Editing a minibinder against a Bacteroidota acyltransferase

The target was an acyltransferase from Bacteroidota, possibly a single domain of it: MSRFTSIINKLRIKKQDYSVRYYSALTYLFARIYGIKLGKNVMFFKFTTFFMQEGSRIEIGDNVQFRSGVVTNLFGLNHRCVISTHRPGAHIKIGKGSGMSGSTIGCATSIELGENVMVGANTVITDFDWHSMDPYDRNGGEILSRPVKIEDRVWIGANCLVLKGVTIGENTVVGAGSVVSSSLPANMICAGNPCKPIKPLKTTYGA

The starting design was an 80-residue minibinder: SYREVVRMFQNFDFDDDELDEFYFRLFKKIRKRSSNGDDLDDLFDFDGDSEANEEFIEQAAKDMAEILKEMKAKRKKRKS

Co-folded model of the target and the binder:
């Protein structure tokens, strides 16, 4: 980063940098107390909410970013990022270079994001049903869970819902407002409710 | 293990303002112990290349527990 030439710009940049460093330092300390594995250069813009079930694991790779402030994501956030585990043995893994903006991960078994995954504002990723499908036993009985995997370089748009058992293939783009209830192939643009492949993703290298 | 302070924190059920207050109170306690409390590099390692001192982390966990008790007491006064 080059240094700025004006006093006002230098002061503005220093305050912004100090703010991000403040949130990140305190969250790093908190994660160490929680037993969350944080990689290097993980950045927090405002605070992320962590809820960790005893006996579960949360692993966050290098250079991951969490954006929880309204000003730091001008698309409009409804809430800070929320990352939670709900059963012993649950495992959340977020690969290096990935990012979330006011998004939620609720995990009972396994949710894995690969490298350089982008999760849009207010999107929810969950691997379980939260309640039983039995109307006479909503809080007891069987609550289904199946692993979710988001492969490398996937971009999930804003206000999406990714449901249990889904794998989203690498490089795929999920259009905003989609409900992903079935797995999606790699290298596609997908959208809708239910989310379906629409057309191949065009890339610089002709994929 | 830091199970007890983690349990206290998760059971507090913060709203957004309370969570920000909690972290600010924690920061102030850490800063007061430092001889150069205005320099975040001296308080923390933002690059992630160095390891935090275990004694520092243990003291921070004690600070968290103290802050949670104080904030819970503040809640009771507001309700009474």
């Amino acid at each position: 980063m080059s240094r700025f030439t004006s006093i006002i710009n230098k002061l503005r940049i220093k305050k912004q940098d100090y703010s991000v460093r403040y949130y990140s330092a305190l969250t790093y300390l908190f994660a160490r107390i929680y037993g969350i594995k944080l990689g290097k250069n993980v950045m927090f813009f405002k605070f992320t909410t962590f809820f960790m079930q005893e006996g579960s694991r949360i692993e966050i790779g290098d250079n991951v970013q969490f954006r929880s402030g309204v000003v730091t994501n001008l698309f409009g956030l409804n809430h800070r990022c929320v990352i939670s585990t709900h059963r012993p043995g649950a495992h959340i893994k977020i690969g290096k270079g990935s990012g979330m903006s006011g998004s939620t991960i609720g995990c009972a078994t396994s949710i894995e994001l690969g490298e350089n995954v982008m999760v849009g504002a207010n999107t929810v990723i969950t691997d379980f049903d939260w309640h039983s499908m039995d109307p006479y036993d909503r809080n007891g009985g069987e609550i289904l869970s199946r692993p979710v995997k988001i492969e490398d370089r996937v971009w999930i748009g804003a206000n999406c819902l990714v449901l249990k058992g889904v794998t989203i293939g690498e490089n795929t783009v999920v259009g905003a407002g989609s409900v992903v209830s079935s797995s999606l192939p790699a290298n596609m643009i997908c959208a809708g409710n239910p989310c379906k492949p629409i057309k191949p993703l065009k890339t610089t290298y002709g994929a | 293990s830091y199970r007890e302070v983690v349990r206290m924190f998760q059971n507090f059920d913060f709203d957004d303002d309370e969570l920000d207050e909690f972290y600010f109170r924690l920061f102030k306690k850490i800063r007061k112990r430092s001889s150069n409390g205005d320099d975040l590099d001296d308080l923390f390692d933002f690059d992630g290349d160095s390891e935090a001192n275990e004694e520092f982390i243990e003291q921070a966990a004690k600070d968290m527990a103290e802050i949670l008790k104080e904030m819970k007491a503040k809640r009771k006064k507001r309700k009474s």

Every structure here was generated by a model, and every effect on binding was predicted from those structures rather than measured.

The first round changed the binder's alanine 52 to tryptophan, and predicted affinity rose. Ala52, in a loop, had made no steady contact, whereas Trp52 lay against Tyr28 and Leu29 on a target helix. Its broad ring probably covered nonpolar surface that a methyl group could not reach. The binder's Leu40 lost contact with the target's Arg21 and Tyr22, but the design came out ahead and became the current lead.

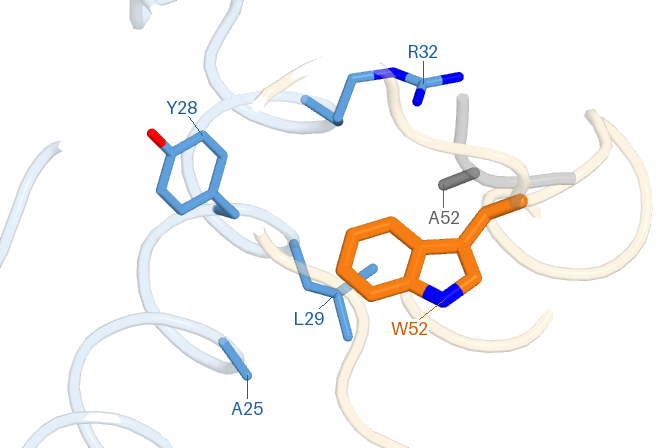
Alanine 52 to tryptophan near the target's Tyr28 and Leu29, with the old side chain gray, the new one orange and target residues blue. These views use one predicted model apiece and draw its polar contacts as dashes; a bond that most other predictions lack is treated as absent in the text.

Next, glutamine 10 to asparagine, in the binder's first helix, was computed to be favorable. Both amides hydrogen-bonded to the target's Tyr34 and to the backbone of its Met52, and both rested against its Tyr34 and Phe51. The contacts therefore did not explain the gain, though asparagine, being shorter, may have held the same arrangement with less flexibility to give up. Asn10 was carried forward.

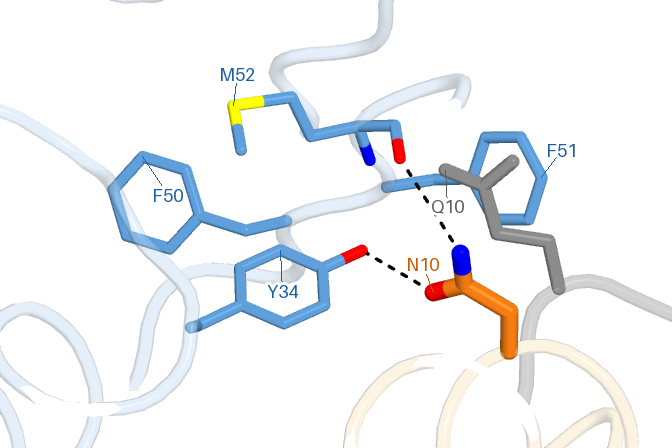
Glutamine 10 to asparagine, with the target's Tyr34, Phe51 and Met52.

Round three combined tyrosine 2 to tryptophan with valine 5 to lysine, and the design ranked far worse. Near the binder's N-terminus, Trp2 leaned on the target's Ile33 as Tyr2 had. Val5, in the first helix, had grazed Ile33, while Lys5 found no steady partner. Contacts also shifted farther away, where the binder's Leu43 left the target's Ala25 and its Asp41 gained a salt bridge to the target's Arg21. A charge beside a nonpolar patch may have been costly, but neither edit was tested alone. Both were dropped.

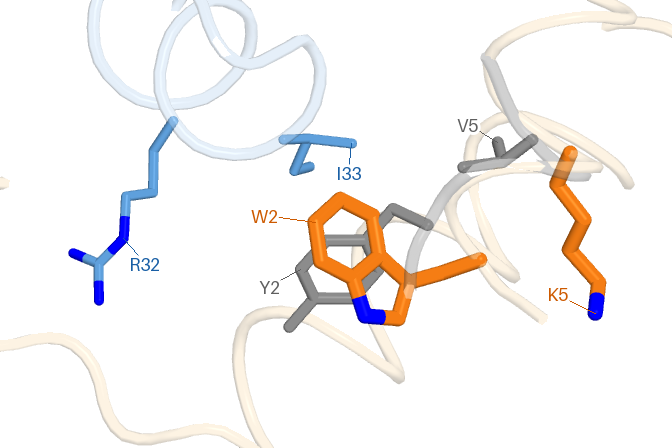
Tyrosine 2 to tryptophan and valine 5 to lysine, with the target's Arg32 and Ile33.

With leucine 26 to serine and phenylalanine 44 to aspartate in round four, predicted affinity fell sharply. The binder's Leu26, in its second helix, had met the target's own Leu26, and its loop residue Phe44 had covered the target's Arg21, Tyr22 and Ala25. The edited binder could not be placed reliably, so there were no new contacts to interpret. Replacing hydrophobic side chains with small polar ones plausibly removed much of the incentive to bind, although the share of each edit was unknown. The current lead stood.

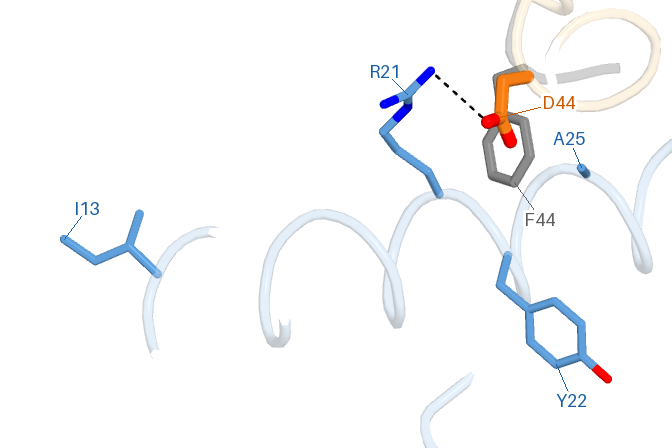
Phenylalanine 44 to aspartate, with the target's Arg21, Tyr22 and Ala25.

Changing aspartate 49 to arginine in round five left predicted affinity about the same. Asp49, in a binder loop, had formed a salt bridge with the target's Lys40. Arg49 held no steady contact, and the binder's Leu40 picked up one with the target's Tyr18. The bridge apparently contributed little, as is common when water competes for both charges. The edit was not kept.

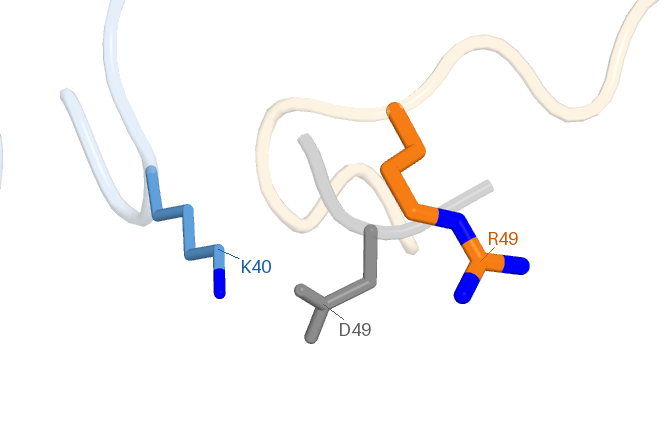
Aspartate 49 to arginine, with the target's Lys40.

Round six paired phenylalanine 27 to histidine with aspartate 41 to leucine, and the result ranked better. In the binder's second helix, His27 kept a ring against the target's Tyr22 and Leu26, as Phe27 had. In the third helix, Asp41 had no steady contact in the current lead, whereas Leu41 lay against the target's Arg21 and hydrogen-bonded to it through the binder backbone. Arginine has a nonpolar stem that can suit a leucine neighbor.

The surrounding contacts changed too. The binder's Leu40 reached the target's Leu26 and Leu29, and its Phe44 reached the target's Ser24, while a few contacts were lost, including a backbone hydrogen bond from binder Asp47 to target Asn41. Neither edit could be credited separately, and both entered the current lead.

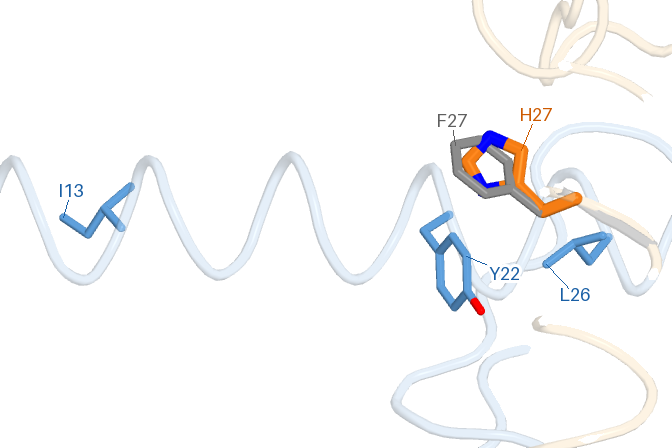
Phenylalanine 27 to histidine, with the target's Tyr22 and Leu26.

Tyrosine 23 to asparagine, in round seven, was computed to be strongly unfavorable. From the binder's second helix, Tyr23 had spanned the target's Leu26, Phe30 and Phe47. Asn23 kept Leu26 and met the target's Tyr23, but reached neither phenylalanine. The pose shifted, with the binder's Phe9 and Asn10 no longer resting on the target's Tyr34, and its Arg7 losing a salt bridge to the target's Glu54. This suggested that the large ring helped seat the whole binder. Tyr23 stayed.

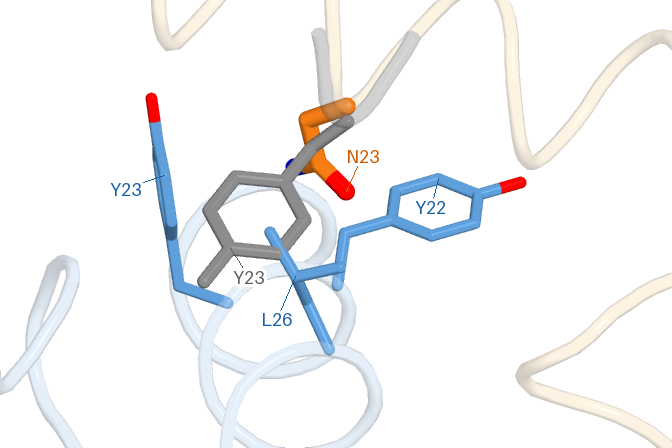
Tyrosine 23 to asparagine, with the old binder laid onto the new pose beside the target's Tyr22, Tyr23 and Leu26.

In round eight, isoleucine 30 to leucine made no appreciable difference to the ranking. Either side chain, projecting from the binder's second helix, only brushed the target's Leu29. Exchanging hydrophobic isomers at so slight a contact presumably changed little, and the current lead retained Ile30.

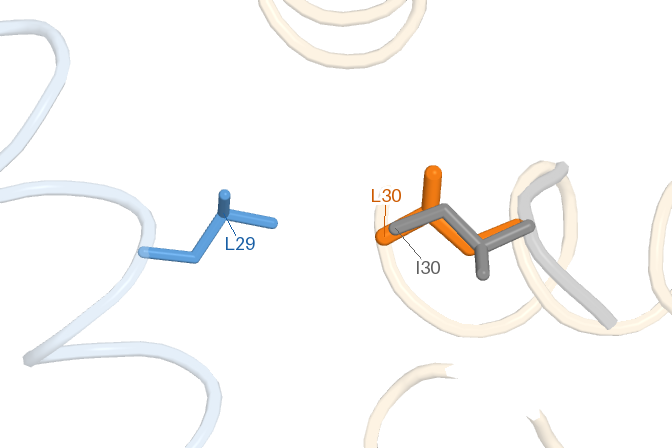
Isoleucine 30 to leucine, with the target's Leu29.

Round nine changed phenylalanine 46 to alanine, which was computed to be roughly neutral. This binder loop residue had touched the target's Val20, Arg21, Ser24, Asn41 and Met43. Ala46 gave up all that packing and kept only the backbone-to-backbone hydrogen bond with Asn41. The contacts did not account for so small an effect, a reminder that a side chain can touch a wide area while adding little predicted affinity. Phe46 remained in the current lead.

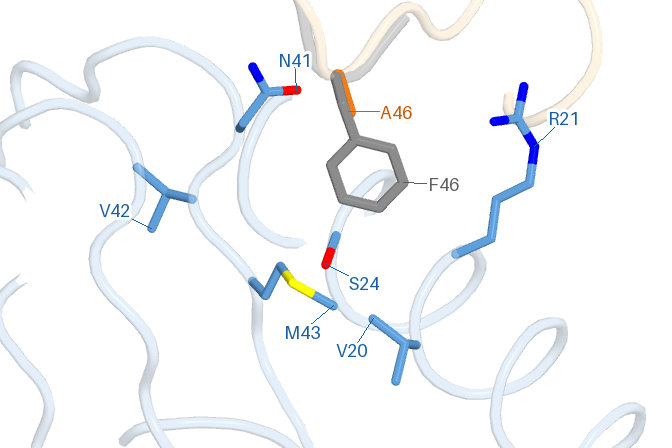
Phenylalanine 46 to alanine, with the target's Val20, Arg21, Ser24, Asn41 and Met43.

Predicted affinity fell in round ten, which joined leucine 40 to valine with methionine 64 to tyrosine. Leu40, in the binder's third helix, had sat against the target's Ala25, Leu26 and Leu29, which the shorter Val40 only skimmed. In the fourth helix, Tyr64 kept the methionine's contacts with the target's Phe30 and Ile33 and added hydrogen bonding to the backbone of its Leu29 and Phe30. Looser packing at position 40 or a poor fit of the rigid ring could have outweighed that addition. Neither edit was adopted.

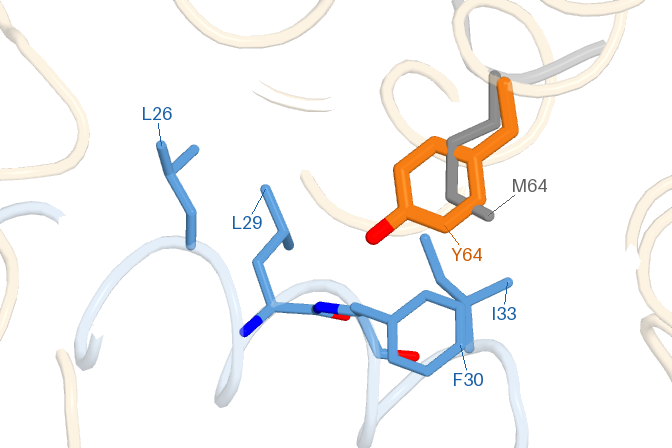
Methionine 64 to tyrosine, with the target's Leu29, Phe30 and Ile33.

The design from round eleven, with phenylalanine 22 to tryptophan and methionine 64 to serine, ranked far worse. In the binder's second helix, Trp22 made fuller contact with the target's Phe30 than Phe22 had. Ser64, however, lost the methionine's hold on the target's Phe30 and Ile33. The binder's Leu26, Phe44 and Phe56 also lost contacts, with the target's Leu26, Arg21 and Leu29 respectively. Serine may have left a gap, or tryptophan may have crowded its neighbors. The pair was discarded.

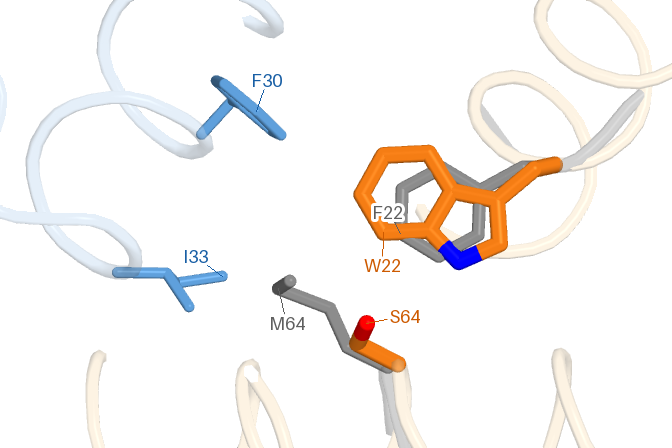
Methionine 64 to serine and phenylalanine 22 to tryptophan, with the target's Phe30 and Ile33.

In round twelve, tyrosine 23 to alanine caused a large fall in predicted affinity. Ala23 still touched the target's Phe47 but no longer its Leu26 or Phe30. The binder's Phe9, Asn10 and His27 came away from the target's Phe30, Tyr34 and Leu26 respectively, and new contacts elsewhere did not compensate. Since alanine is nonpolar, the earlier loss with asparagine was probably more than a matter of polarity, as both lacked the ring's reach. The current lead was unchanged.

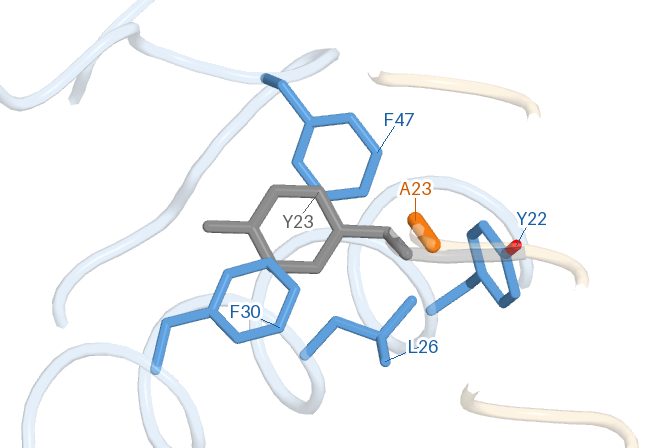
Tyrosine 23 to alanine, with the target's Leu26, Phe30 and Phe47.

The ranking held about level when round thirteen changed aspartate 47 to threonine. Asp47, in a binder loop, had made only glancing contact with the target's Lys40 and Asn41, and Thr47 did so with Lys40 alone. The negative charge seemed to have offered little despite the nearby lysine. The edit was set aside.

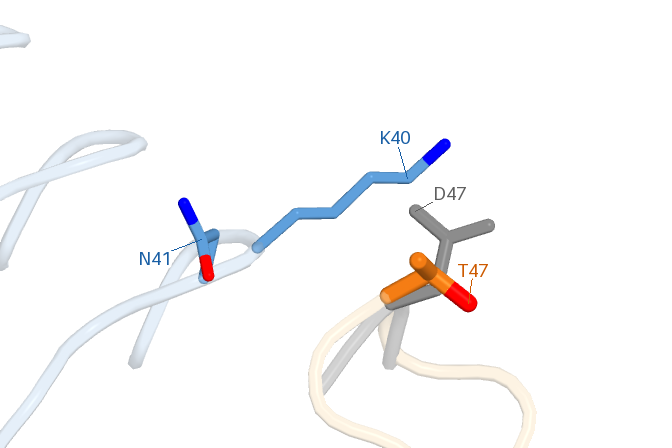
Aspartate 47 to threonine, with the target's Lys40 and Asn41.

Round fourteen returned asparagine 10 to glutamine, and this was computed to be unfavorable. Once more, both amides made the same contacts with the target's Tyr34, Phe51 and Met52. At the target's Arg21 and Tyr22, the binder's Phe44 lost the former and its Leu41 gained the latter. The cause remained unclear, but the shorter amide had now been preferred in two different backgrounds. Asn10 was retained.

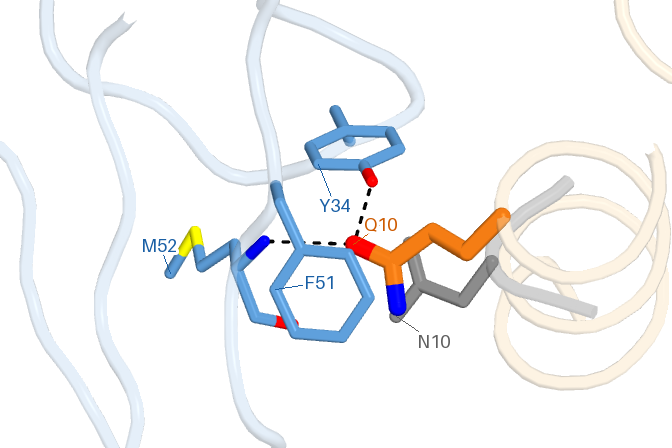
Asparagine 10 to glutamine, with the target's Tyr34, Phe51 and Met52.

Tyrosine 23 to isoleucine ranked far worse in round fifteen. Ile23 lay against the target's Tyr22, Tyr23 and Leu26, having lost Phe30 and Phe47. In the shifted pose, the binder's Asn10 traded its hydrogen bond to the target's Tyr34 for one to the backbone of Phe50, and the salt bridge from binder Arg7 to target Glu54 broke. Even a sizable hydrophobic side chain did not substitute for tyrosine, so the site probably called for the length and flat shape of the ring. Tyr23 was kept.

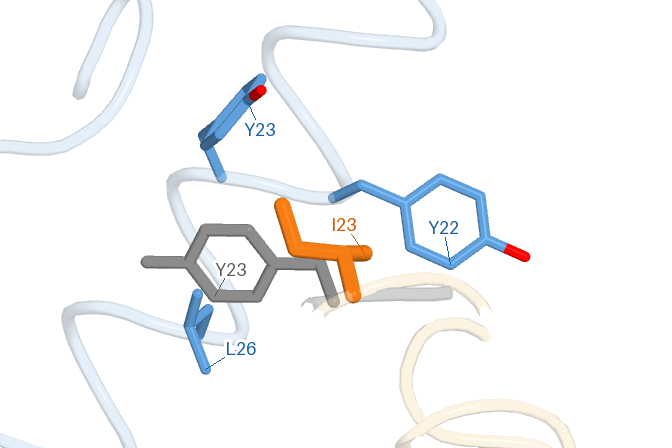
Tyrosine 23 to isoleucine, with the old binder laid onto the new pose beside the target's Tyr22, Tyr23 and Leu26.

Round sixteen changed aspartate 42 to glutamate, with essentially no effect on predicted affinity. In the binder's third helix, both acids sat at the fringe of the target's Arg21. The extra methylene preserved the charge and brought no new interaction, and the edit was not carried forward.

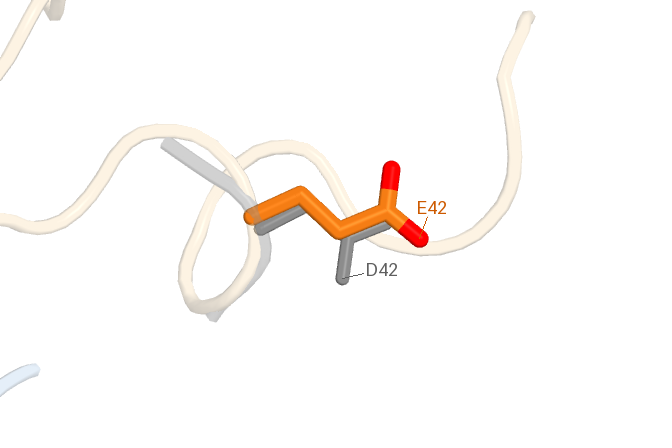
Aspartate 42 to glutamate, with no target residue close enough to be drawn.

The best design overall was the one from round six, carrying Asn10, His27, Leu41 and Trp52. It ranked far better than the start, and its interface was predicted with confidence.

Its sequence was: SYREVVRMFNNFDFDDDELDEFYFRLHKKIRKRSSNGDDLLDLFDFDGDSEWNEEFIEQAAKDMAEILKEMKAKRKKRKS

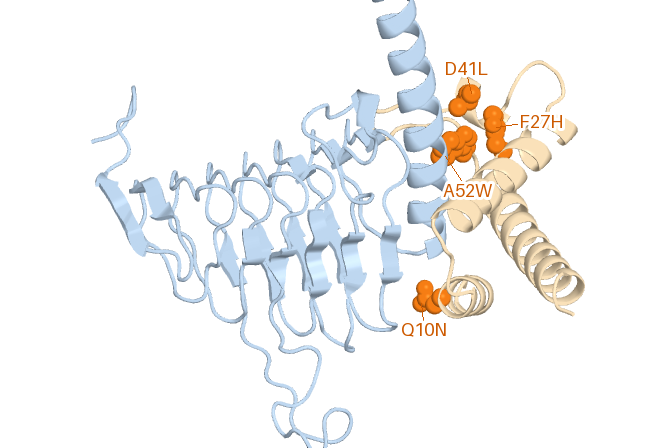
The whole final complex, with the target pale blue, the binder pale orange and the side chains that differ from the start as orange spheres.

The predictions favored a binder that covered the target's largely nonpolar helical surface from Arg21 to Tyr34. The clearest requirement was at binder position 23, where tyrosine spanned the target's Leu26, Phe30 and Phe47, and asparagine, alanine and isoleucine all ranked far worse. Single edits also supported a large aromatic at position 52, over the target's Tyr28 and Leu29, and a short amide at position 10, hydrogen-bonded to the target's Tyr34 and Met52 backbone.

Evidence from paired edits favored the binder's His27 together with Leu41, and keeping its hydrophobic Leu26, Leu40, Phe44 and Met64, without establishing their individual worth. Salt bridges from the binder's Arg7 to the target's Glu54, and from its Asp16 and Asp20 to the target's Arg80, were present but never directly tested. Binder positions 30, 42, 46, 47 and 49 tolerated the edits tried. What the predictions argued against was removing the ring at position 23, lengthening the amide at position 10, and putting smaller or polar side chains in place of those that covered the target's hydrophobic core patch.